# Substitutions in a minibinder against a hemerythrin-like protein

The target is a hemerythrin-like domain-containing protein from Micromonosporaceae.

Target sequence: MDSNSSEYARFLAYGTQLLEIHVDLRDMLADLREGVIPERDLATHCLAFCAAVTRHHTGEDTGVFPVLAELHPELRDFLAGLVRDHNQIAHLLGGVGKTARLLQQEDDPERVIRLQEQLNAVAAVLETHFIGEEKRLVAVLNALDPSVGLTGLTG

Starting binder sequence: SAELDKLVKEKIELLRKVNKEEGSDYDITDDISAFDLQVASVELKNEHPEYSSEITAAQVRVAKQYVADNRKWLKEEYGYHQ

Structure prediction before any mutation:
């Protein structure tokens, strides 16, 4: 009898995979911002979130977007813009990471406040980026033949 | 405030000009324009830290509305249940 989960994973269209990864990242960020993570664990979870976003964007920049640009030359300028977005997001996450690492070394209530401010800004930037990416690319990704063998969406 | 709105607008126009000069014909769609506004807001906070909390609150409010307008559409068009 075939494995149900493995068989269903093979049926996920690429655009659905993009939406699911963005849901996962949105959920991680919501946990960080909504106070459900104890302060002593906050820095570790922030660093994990930064790494998860970085892995996702790296997979897009090096795997997904080059294939899309080849198959859909009309998207090349838009995809270059998304890479620029990723660079701006990486800069913001660098700030989050620095604050988180300092908080691991020494508890400081002002650093917790600064980290929350940084996370709020990242949330605004990242949500805007995710929506723009989803609006333009989900239908294109879902129309791709599975035999394309697109990699990098899952990070 | 009106002064903050003017400063944000000026920063956005500078970003658009720089993007065009680098040979990218970056179409000014609502999505790209909304992201440029968010990036400009971050830069404005660095230049004017006295407005940081006000600017961040505006960023969050704009992003929430943008998400609300667009997630409903994606759910209705694609029928995702996750």
């Amino acid at each position: 009898m075939d494995s149900n989960s493995s068989e269903y994973a093979r049926f996920l269209a690429y655009g659905t995979q993009l939406l699911e990864i963005h849901v996962d990242l949105r959920d991680m960020l919501a946990d960080l911002r909504e106070g459900v993570i104890p302060e002593r664990d906050l820095a570790t979870h922030c660093l994990a979130f930064c790494a998860a976003v970085t892995r996702h964007h790296t997979g897009e920049d090096t795997g997904v977007f080059p294939v899309l640009a080849e198959l859909h030359p009309e998207l090349r300028d838009f995809l270059a813009g998304l890479v620029r977005d990723h660079n701006q997001i990486a800069h913001l996450l660098g700030g989050v990471g620095k604050t988180a690492r300092l908080l691991q070394q020494e508890d400081d209530p002002e650093r917790v406040i600064r980290l929350q401010e940084q996370l709020n800004a990242v949330a605004a930037v990242l949500e805007t980026h995710f929506i723009g990416e989803e609006k333009r690319l989900v239908a294109v990704l879902n129309a791709l033949d599975p035999s394309v063998g697109l990699t990098g969406l899952t990070g | 405030s009106a002064e903050l709105d003017k400063l944000v607008k000026e920063k956005i126009e500078l970003l658009r000009k720089v993007n065009k000069e680098e040979g990218s014909d970056y179409d000014i769609t609502d999505d790209i324009s909304a992201f440029d506004l968010q990036v400009a807001s971050v830069e404005l906070k660095n230049e004017h830290p006295e407005y940081s909390s006000e600017i961040t609150a505006a960023q969050v409010r704009v992003a929430k509305q943008y998400v609300a307008d667009n997630r409903k559409w994606l759910k209705e068009e694609y029928g995702y249940h996750q």

All structures and binding effects described here are computed predictions, and none has been measured.

## 1. Asp31Leu and Ser52Asn

The binder's Asp31 lies in a loop with no lasting target contact, while Ser52, on helix 3, grazes target Glu117. Replacing them with leucine and asparagine is predicted to be damaging, so the starting design remains the parent sequence. The variant cannot be placed reliably on the target, and the sparse original contacts do not explain the loss.

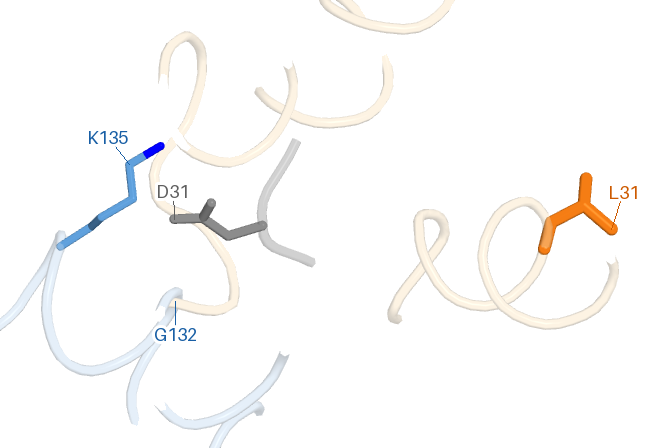
Asp31Leu overlaid on the parent's pose near target Gly132 and Lys135, with the old side chain gray, the new one orange and target residues blue. Dashes in these pictures mark polar contacts in a single prediction; only those that persist from model to model count as bonds in the text.

## 2. Val42Phe, Ala63Phe and Gln82His

Val42 on binder helix 2 rests against target Leu92, and Ala63 on helix 3 meets target Ala124. Both become phenylalanine, while the terminal Gln82, which has no regular partner, becomes histidine. The variant underperforms in silico and has no dependable binding geometry. Two facing alanines suggest a gap too narrow for a ring, but no single substitution can be blamed.

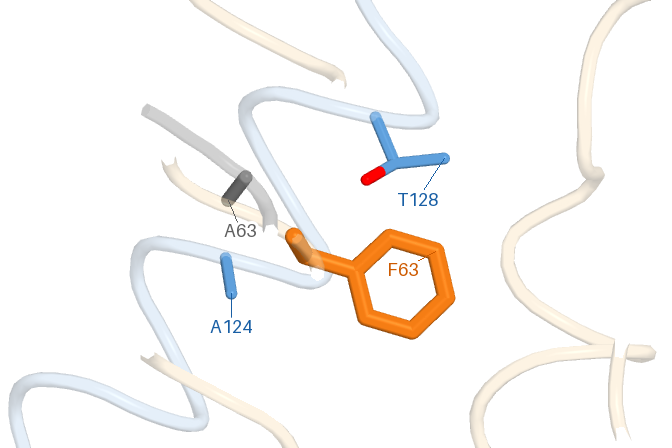
Ala63Phe beside target Ala124 and Thr128.

## 3. Gln38Phe

Gln38, on binder helix 2, lies across target Ala124, Val125 and Thr128. With phenylalanine in its place, predicted affinity is lower. The ring's contacts are uncertain. Although this patch is largely nonpolar, it may suit glutamine's slender shape and polar tip better than a rigid aromatic group.

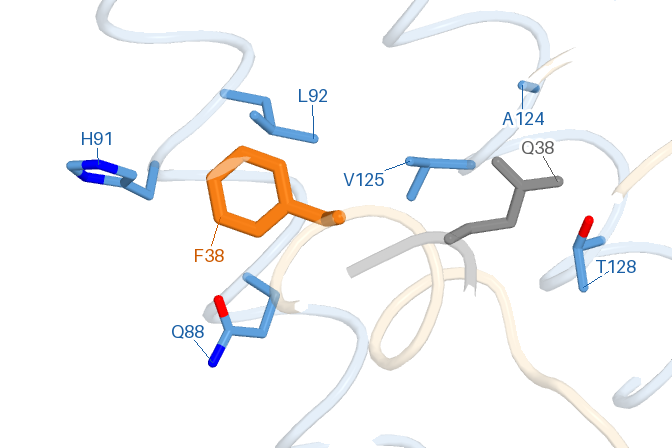
Gln38Phe overlaid on the parent's pose, among target Gln88, Leu92, Ala124, Val125 and Thr128.

## 4. Val60Arg

This substitution puts a long, positively charged side chain on binder helix 3, where Val60 contacts target Asn120. The modelled interaction gets weaker, and no clear arrangement of the complex emerges. Arginine may simply be too large for a site that accommodates a compact valine.

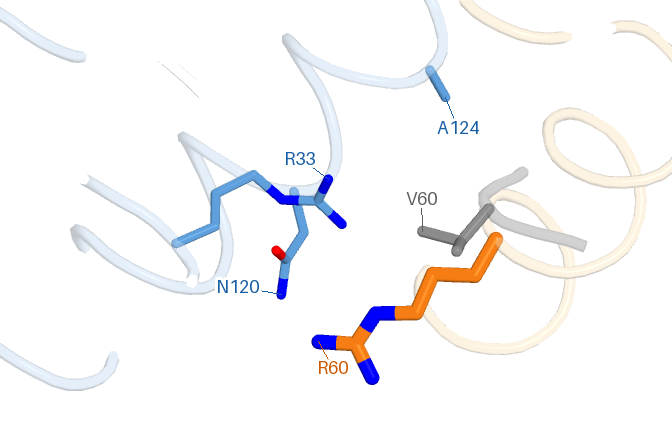
Val60Arg with target Arg33, Asn120 and Ala124.

## 5. Asp31Ser, Gln38Glu and Arg71Tyr

Of these binder residues, only Gln38 engages the target consistently, at Ala124, Val125 and Thr128. Asp31 in the loop and Arg71 on helix 3 have no fixed partners. The variant is predicted to bind worse, and its contacts are unresolved. Glutamate keeps glutamine's shape but brings a charge to a mostly nonpolar surface, a plausible cost that cannot be separated from the other substitutions.

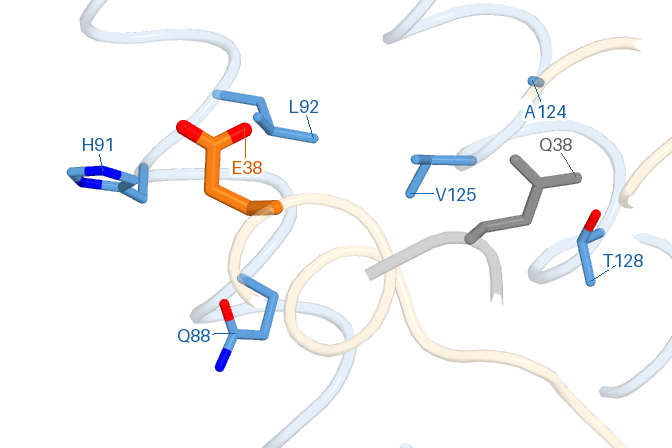
Gln38Glu overlaid on the parent's pose, with target Gln88, Leu92, Ala124, Val125 and Thr128.

## 6. Ala34Ile

Ala34 on binder helix 2 makes only glancing contact with target Thr128, and isoleucine adds branched hydrophobic bulk there. This substitution is predicted to be damaging. There is no trustworthy model of the new contacts, but a small residue may be what lets the helix approach closely. A light contact need not mean there is spare room.

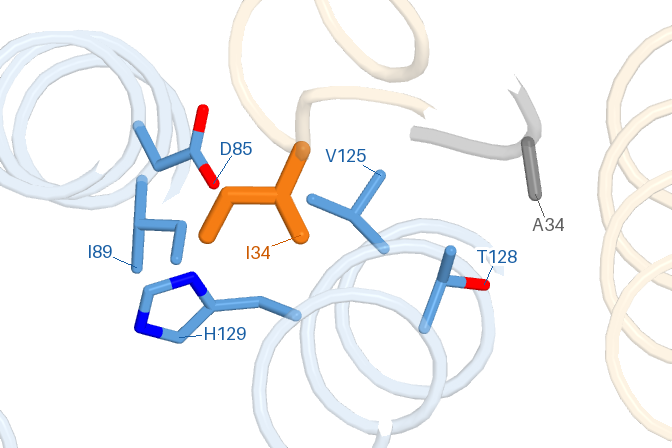
Ala34Ile overlaid on the parent's pose, near target Asp85, Ile89, Val125, Thr128 and His129.

## 7. Ala34His, Gln38Leu and Ser53Lys

On binder helix 2, Ala34 brushes target Thr128, and Gln38 covers target Ala124, Val125 and Thr128. Ser53 on helix 3 just reaches target Glu117. Changing all three gives a lower predicted affinity and leaves the binder's placement in doubt. Histidine may crowd position 34, and leucine lacks the amide of Gln38, though their effects are not isolated here.

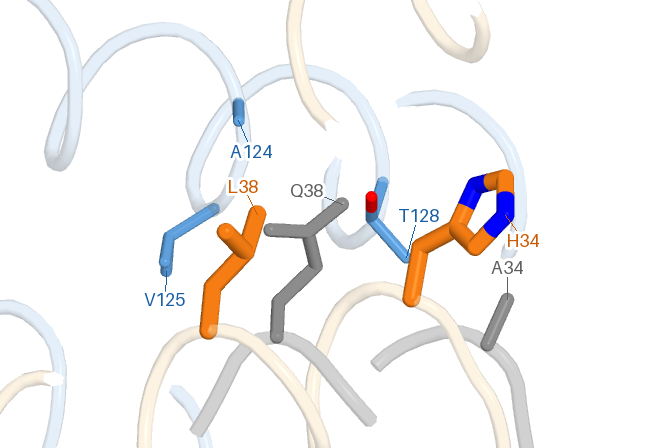
Gln38Leu and Ala34His with target Ala124, Val125 and Thr128.

## 8. Lys45Met and Arg71Ile

Two basic binder residues become hydrophobic: Lys45 on helix 2, which skims target Ala121, and Arg71 on helix 3, which has no persistent contact. The pair is predicted to be tolerated, with about the same result as the parent sequence, and is not carried forward. The variant's pose is uncertain, but the outcome fits the small part both residues play in the starting interface.

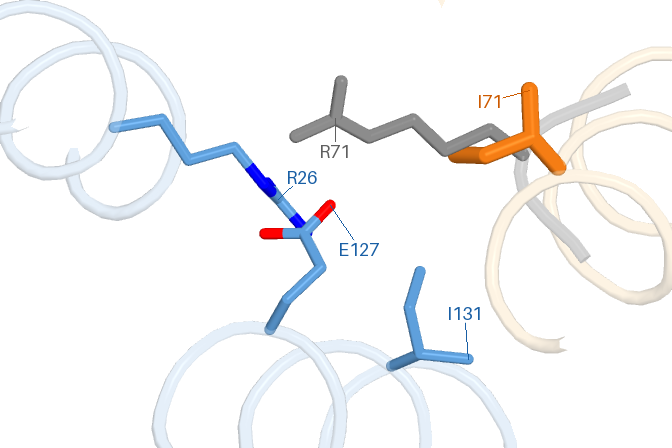
Arg71Ile near target Arg26, Glu127 and Ile131.

## 9. Asn70Asp

Asn70 on binder helix 3 sits against target Ile131 and Lys135 and forms a hydrogen bond to the lysine. The aspartate variant underperforms in silico, with no well-defined complex. One might expect a salt bridge to that lysine, but aspartate also gives up the amide's hydrogen-bond donor and puts a negative charge near target Glu134. Those costs may outweigh the attraction.

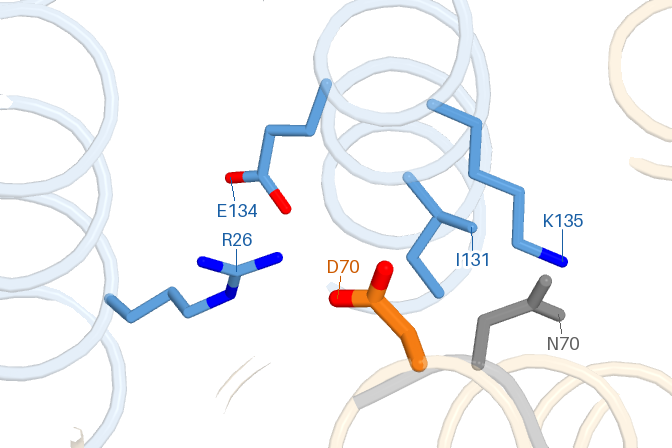
Asn70Asp with target Arg26, Ile131, Glu134 and Lys135.

## 10. Val60Phe

The binder's Val60, which leans on target Asn120, now becomes phenylalanine. Predicted affinity is lower, and the ring cannot be located with confidence. Since both a charged and an aromatic replacement do poorly, excess size is a simpler explanation than charge alone.

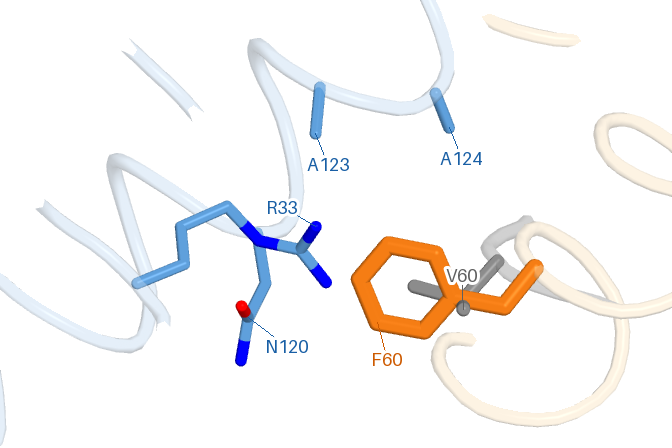
Val60Phe near target Arg33, Asn120, Ala123 and Ala124.

## 11. Val67Tyr

Val67 on binder helix 3 contacts target Glu127, and tyrosine offers a longer reach and a hydroxyl group. On this parent sequence, the modelled interaction gets weaker. No reliable contacts are available to explain it, though the ring may be hard to accommodate as the helix currently sits.

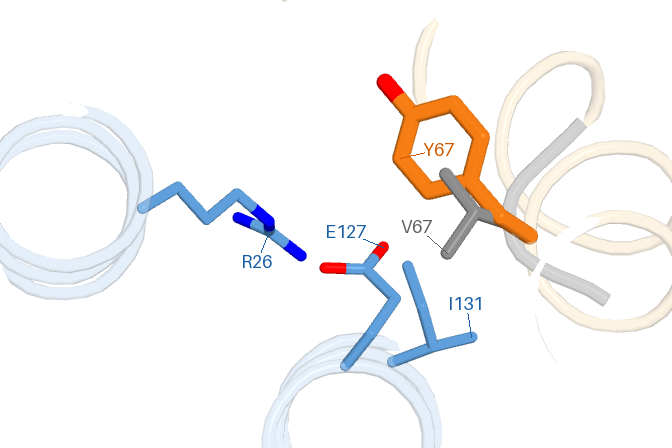
Val67Tyr with target Arg26, Glu127 and Ile131.

## 12. Ser52Ala and Thr56Val

Both substitutions remove a hydroxyl from binder helix 3 near target Glu117, which Thr56 rests against and Ser52 only grazes. The variant is predicted to bind far better and becomes the parent sequence.

Ala52 has no lasting contact, and Val56 only lightly meets target Glu117 and Ala121, but the whole binder shifts. Its Ile32 gains contact with target Thr128, and its Ala34 with target Asp85 and Val125. Meanwhile, binder Phe35 leaves target Val125 and His129, and binder Gln38 leaves target Ala124.

The local contacts hardly explain so large a gain. Alanine favors a helix more than serine does, and valine is a nonpolar counterpart of threonine, so the pair may steady helix 3 and let the binder settle differently. Neither substitution is tested alone.

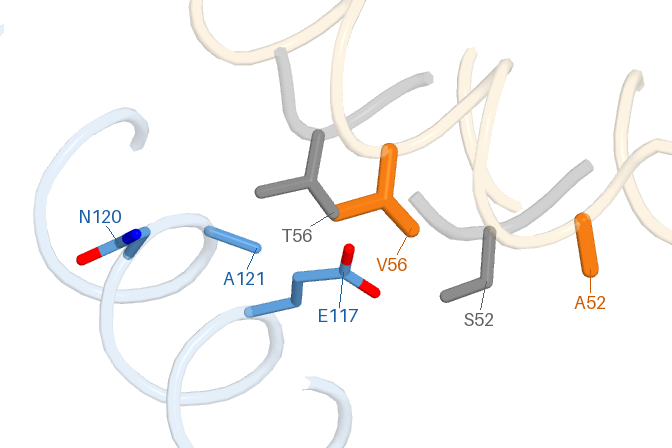
Thr56Val and Ser52Ala with target Glu117, Asn120 and Ala121.

## 13. Ala34Ile, Val56Thr and Tyr78Leu

Binder Ala34 now nestles among target Asp85, Val125, Thr128 and His129. On helix 3, Val56 brushes target Glu117 and Ala121, while Tyr78 lies on target Val138 and hydrogen-bonds to the backbone of target Ala139. With all three replaced, predicted affinity is far lower and the pose is unresolved. Crowding at position 34, the restored hydroxyl at 56 and the loss of tyrosine's hydrogen bond could each contribute.

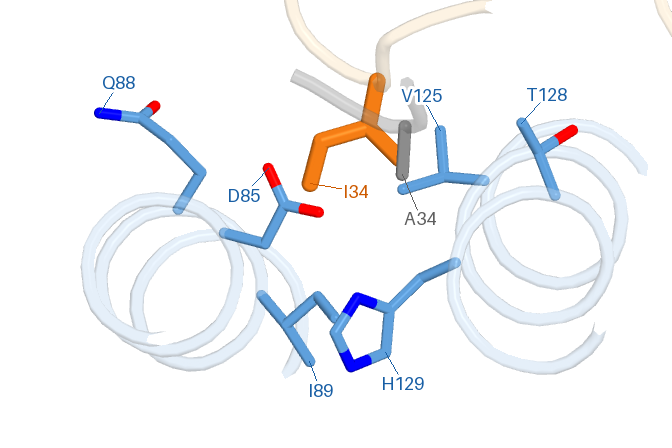
Ala34Ile among target Asp85, Gln88, Ile89, Val125, Thr128 and His129.

## 14. Ala34Val, Val56Thr and Lys75Arg

Here binder Ala34, enclosed by target Asp85, Val125, Thr128 and His129, grows only to valine. Val56, next to target Glu117 and Ala121, reverts to threonine, and the unengaged Lys75 on helix 3 becomes arginine. The combination is predicted to be severely damaging and yields no credible placement. Like the previous variant, it enlarges position 34 and restores Thr56, which casts suspicion on both changes without separating them.

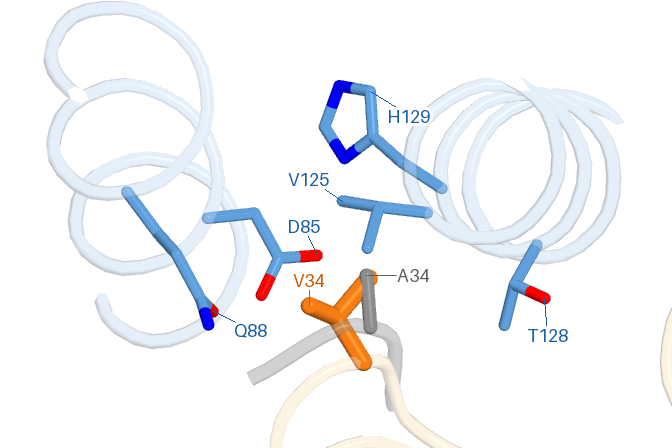
Ala34Val with target Asp85, Gln88, Val125, Thr128 and His129.

## 15. Gln38Met

In the current parent sequence, binder Gln38 contacts target Leu92 and Val125. Methionine is similarly long and flexible, but nonpolar. The variant underperforms in silico by a wide margin, and its contacts cannot be assigned. The hydrophobic neighbors do not explain this. As every replacement tried here removes the amide, that group may matter in a way the contacts do not reveal.

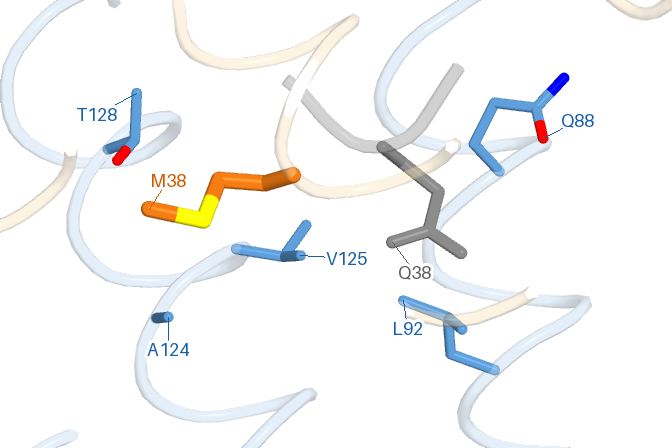
Gln38Met with target Gln88, Leu92, Ala124, Val125 and Thr128.

## 16. Val67Tyr

The substitution from variant 11 returns on a parent sequence carrying Ala52 and Val56, in which binder Val67 touches target Glu127 and Ile131. This time it is predicted to be advantageous, and it is carried forward.

Tyr67 lies against target Arg26 and Glu127, whose long, charged side chains plausibly suit a ring with a polar tip. The binder shifts again, bringing its Phe35 onto target Ile89, Val125 and His129. It gives up a salt bridge from its Asp31 to target Lys135, along with the contacts of its Ile32 with target Thr128 and its Ala34 with target Asp85.

The same substitution thus has opposite predicted effects in two backgrounds. The changes at positions 52 and 56 probably seat helix 3 so that tyrosine's reach becomes useful.

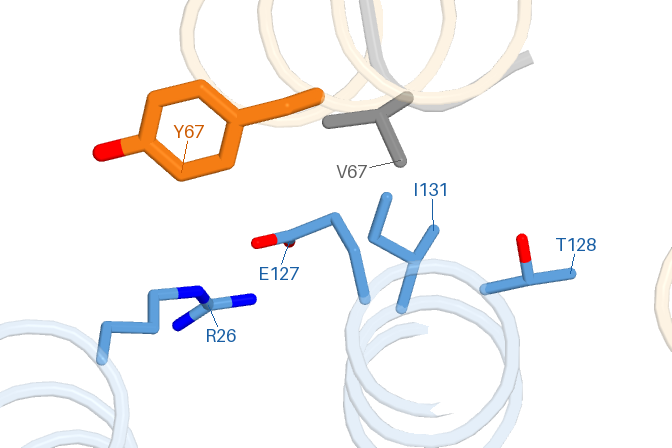
Val67Tyr with target Arg26, Glu127, Thr128 and Ile131.

## 17. Gln65Glu, Arg71Gln and Trp73Phe

All three positions lie on binder helix 3. Gln65 and Arg71 have no sustained target contact, while Trp73 rests on target Lys135. The modelled interaction gets stronger, and this variant becomes the parent sequence.

Phe73 keeps the contact with target Lys135, so a smaller ring appears sufficient, and Glu65 and Gln71 remain unengaged. These contacts do not account for the gain, which could reflect ring fit or the binder's more negative charge. No single substitution can take the credit.

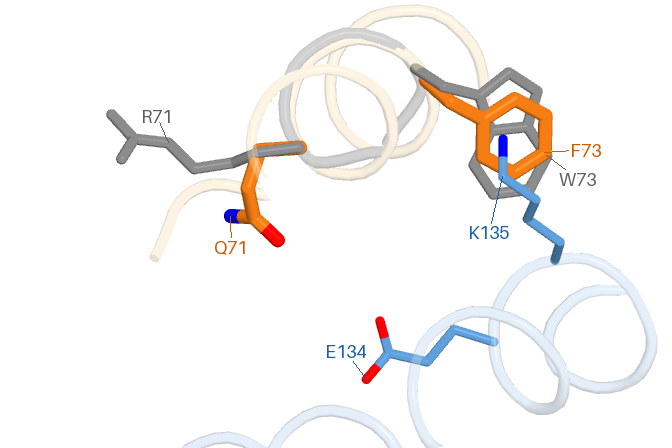
Trp73Phe and Arg71Gln with target Glu134 and Lys135.

## The final design and what the target favors

The best design is variant 17, which carries Ser52Ala, Thr56Val, Gln65Glu, Val67Tyr, Arg71Gln and Trp73Phe. It is predicted to bind far better than the starting design, and its interface is modelled with confidence.

Final binder sequence: SAELDKLVKEKIELLRKVNKEEGSDYDITDDISAFDLQVASVELKNEHPEYASEIVAAQVRVAKEYYADNQKFLKEEYGYHQ

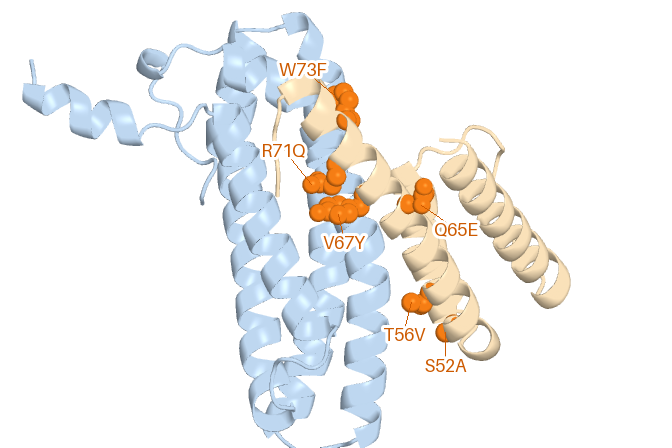
The final complex, with the target pale blue, the binder pale orange and side chains that differ from the start shown as orange spheres.

On binder helix 2, the predictions favor keeping the original side chains. The aromatic Phe35 spans target Asp85, Gln88, Ile89, Val125 and His129, although no variant tests it. Gln38 meets target Ala124 and Val125, the compact Val42 meets target Leu92 and Ala121, and Lys45 forms a salt bridge with target Glu117. Position 34 does best as alanine.

On helix 3, they favor small nonpolar residues at the near end: Ala52 together with Val56, then Val60 and Ala63, along the target's stretch from Glu117 to Glu127. Binder Gln59 adds a hydrogen bond to the backbone of target Ala121. Farther along, rings carry much of the interface, with Tyr66 on target Thr128 and Ile131, Tyr67 on target Arg26 and Glu127, Phe73 on target Lys135, and Tyr78 on target Val138 and Ala139. The binder's neutral Asn70 hydrogen-bonds to target Glu134. Its Leu74 and Tyr80 both cover target Leu19, and Tyr80 also hydrogen-bonds to target Glu20.

The predictions argue against added bulk at binder positions 34 and 60, replacing Gln38, and aspartate at 70. Rings at 42 and 63 are also suspect, though tested only in combination. Tyrosine at 67 is favored only once Ala52 and Val56 are in place, so a rejected substitution can deserve another try after the pose changes.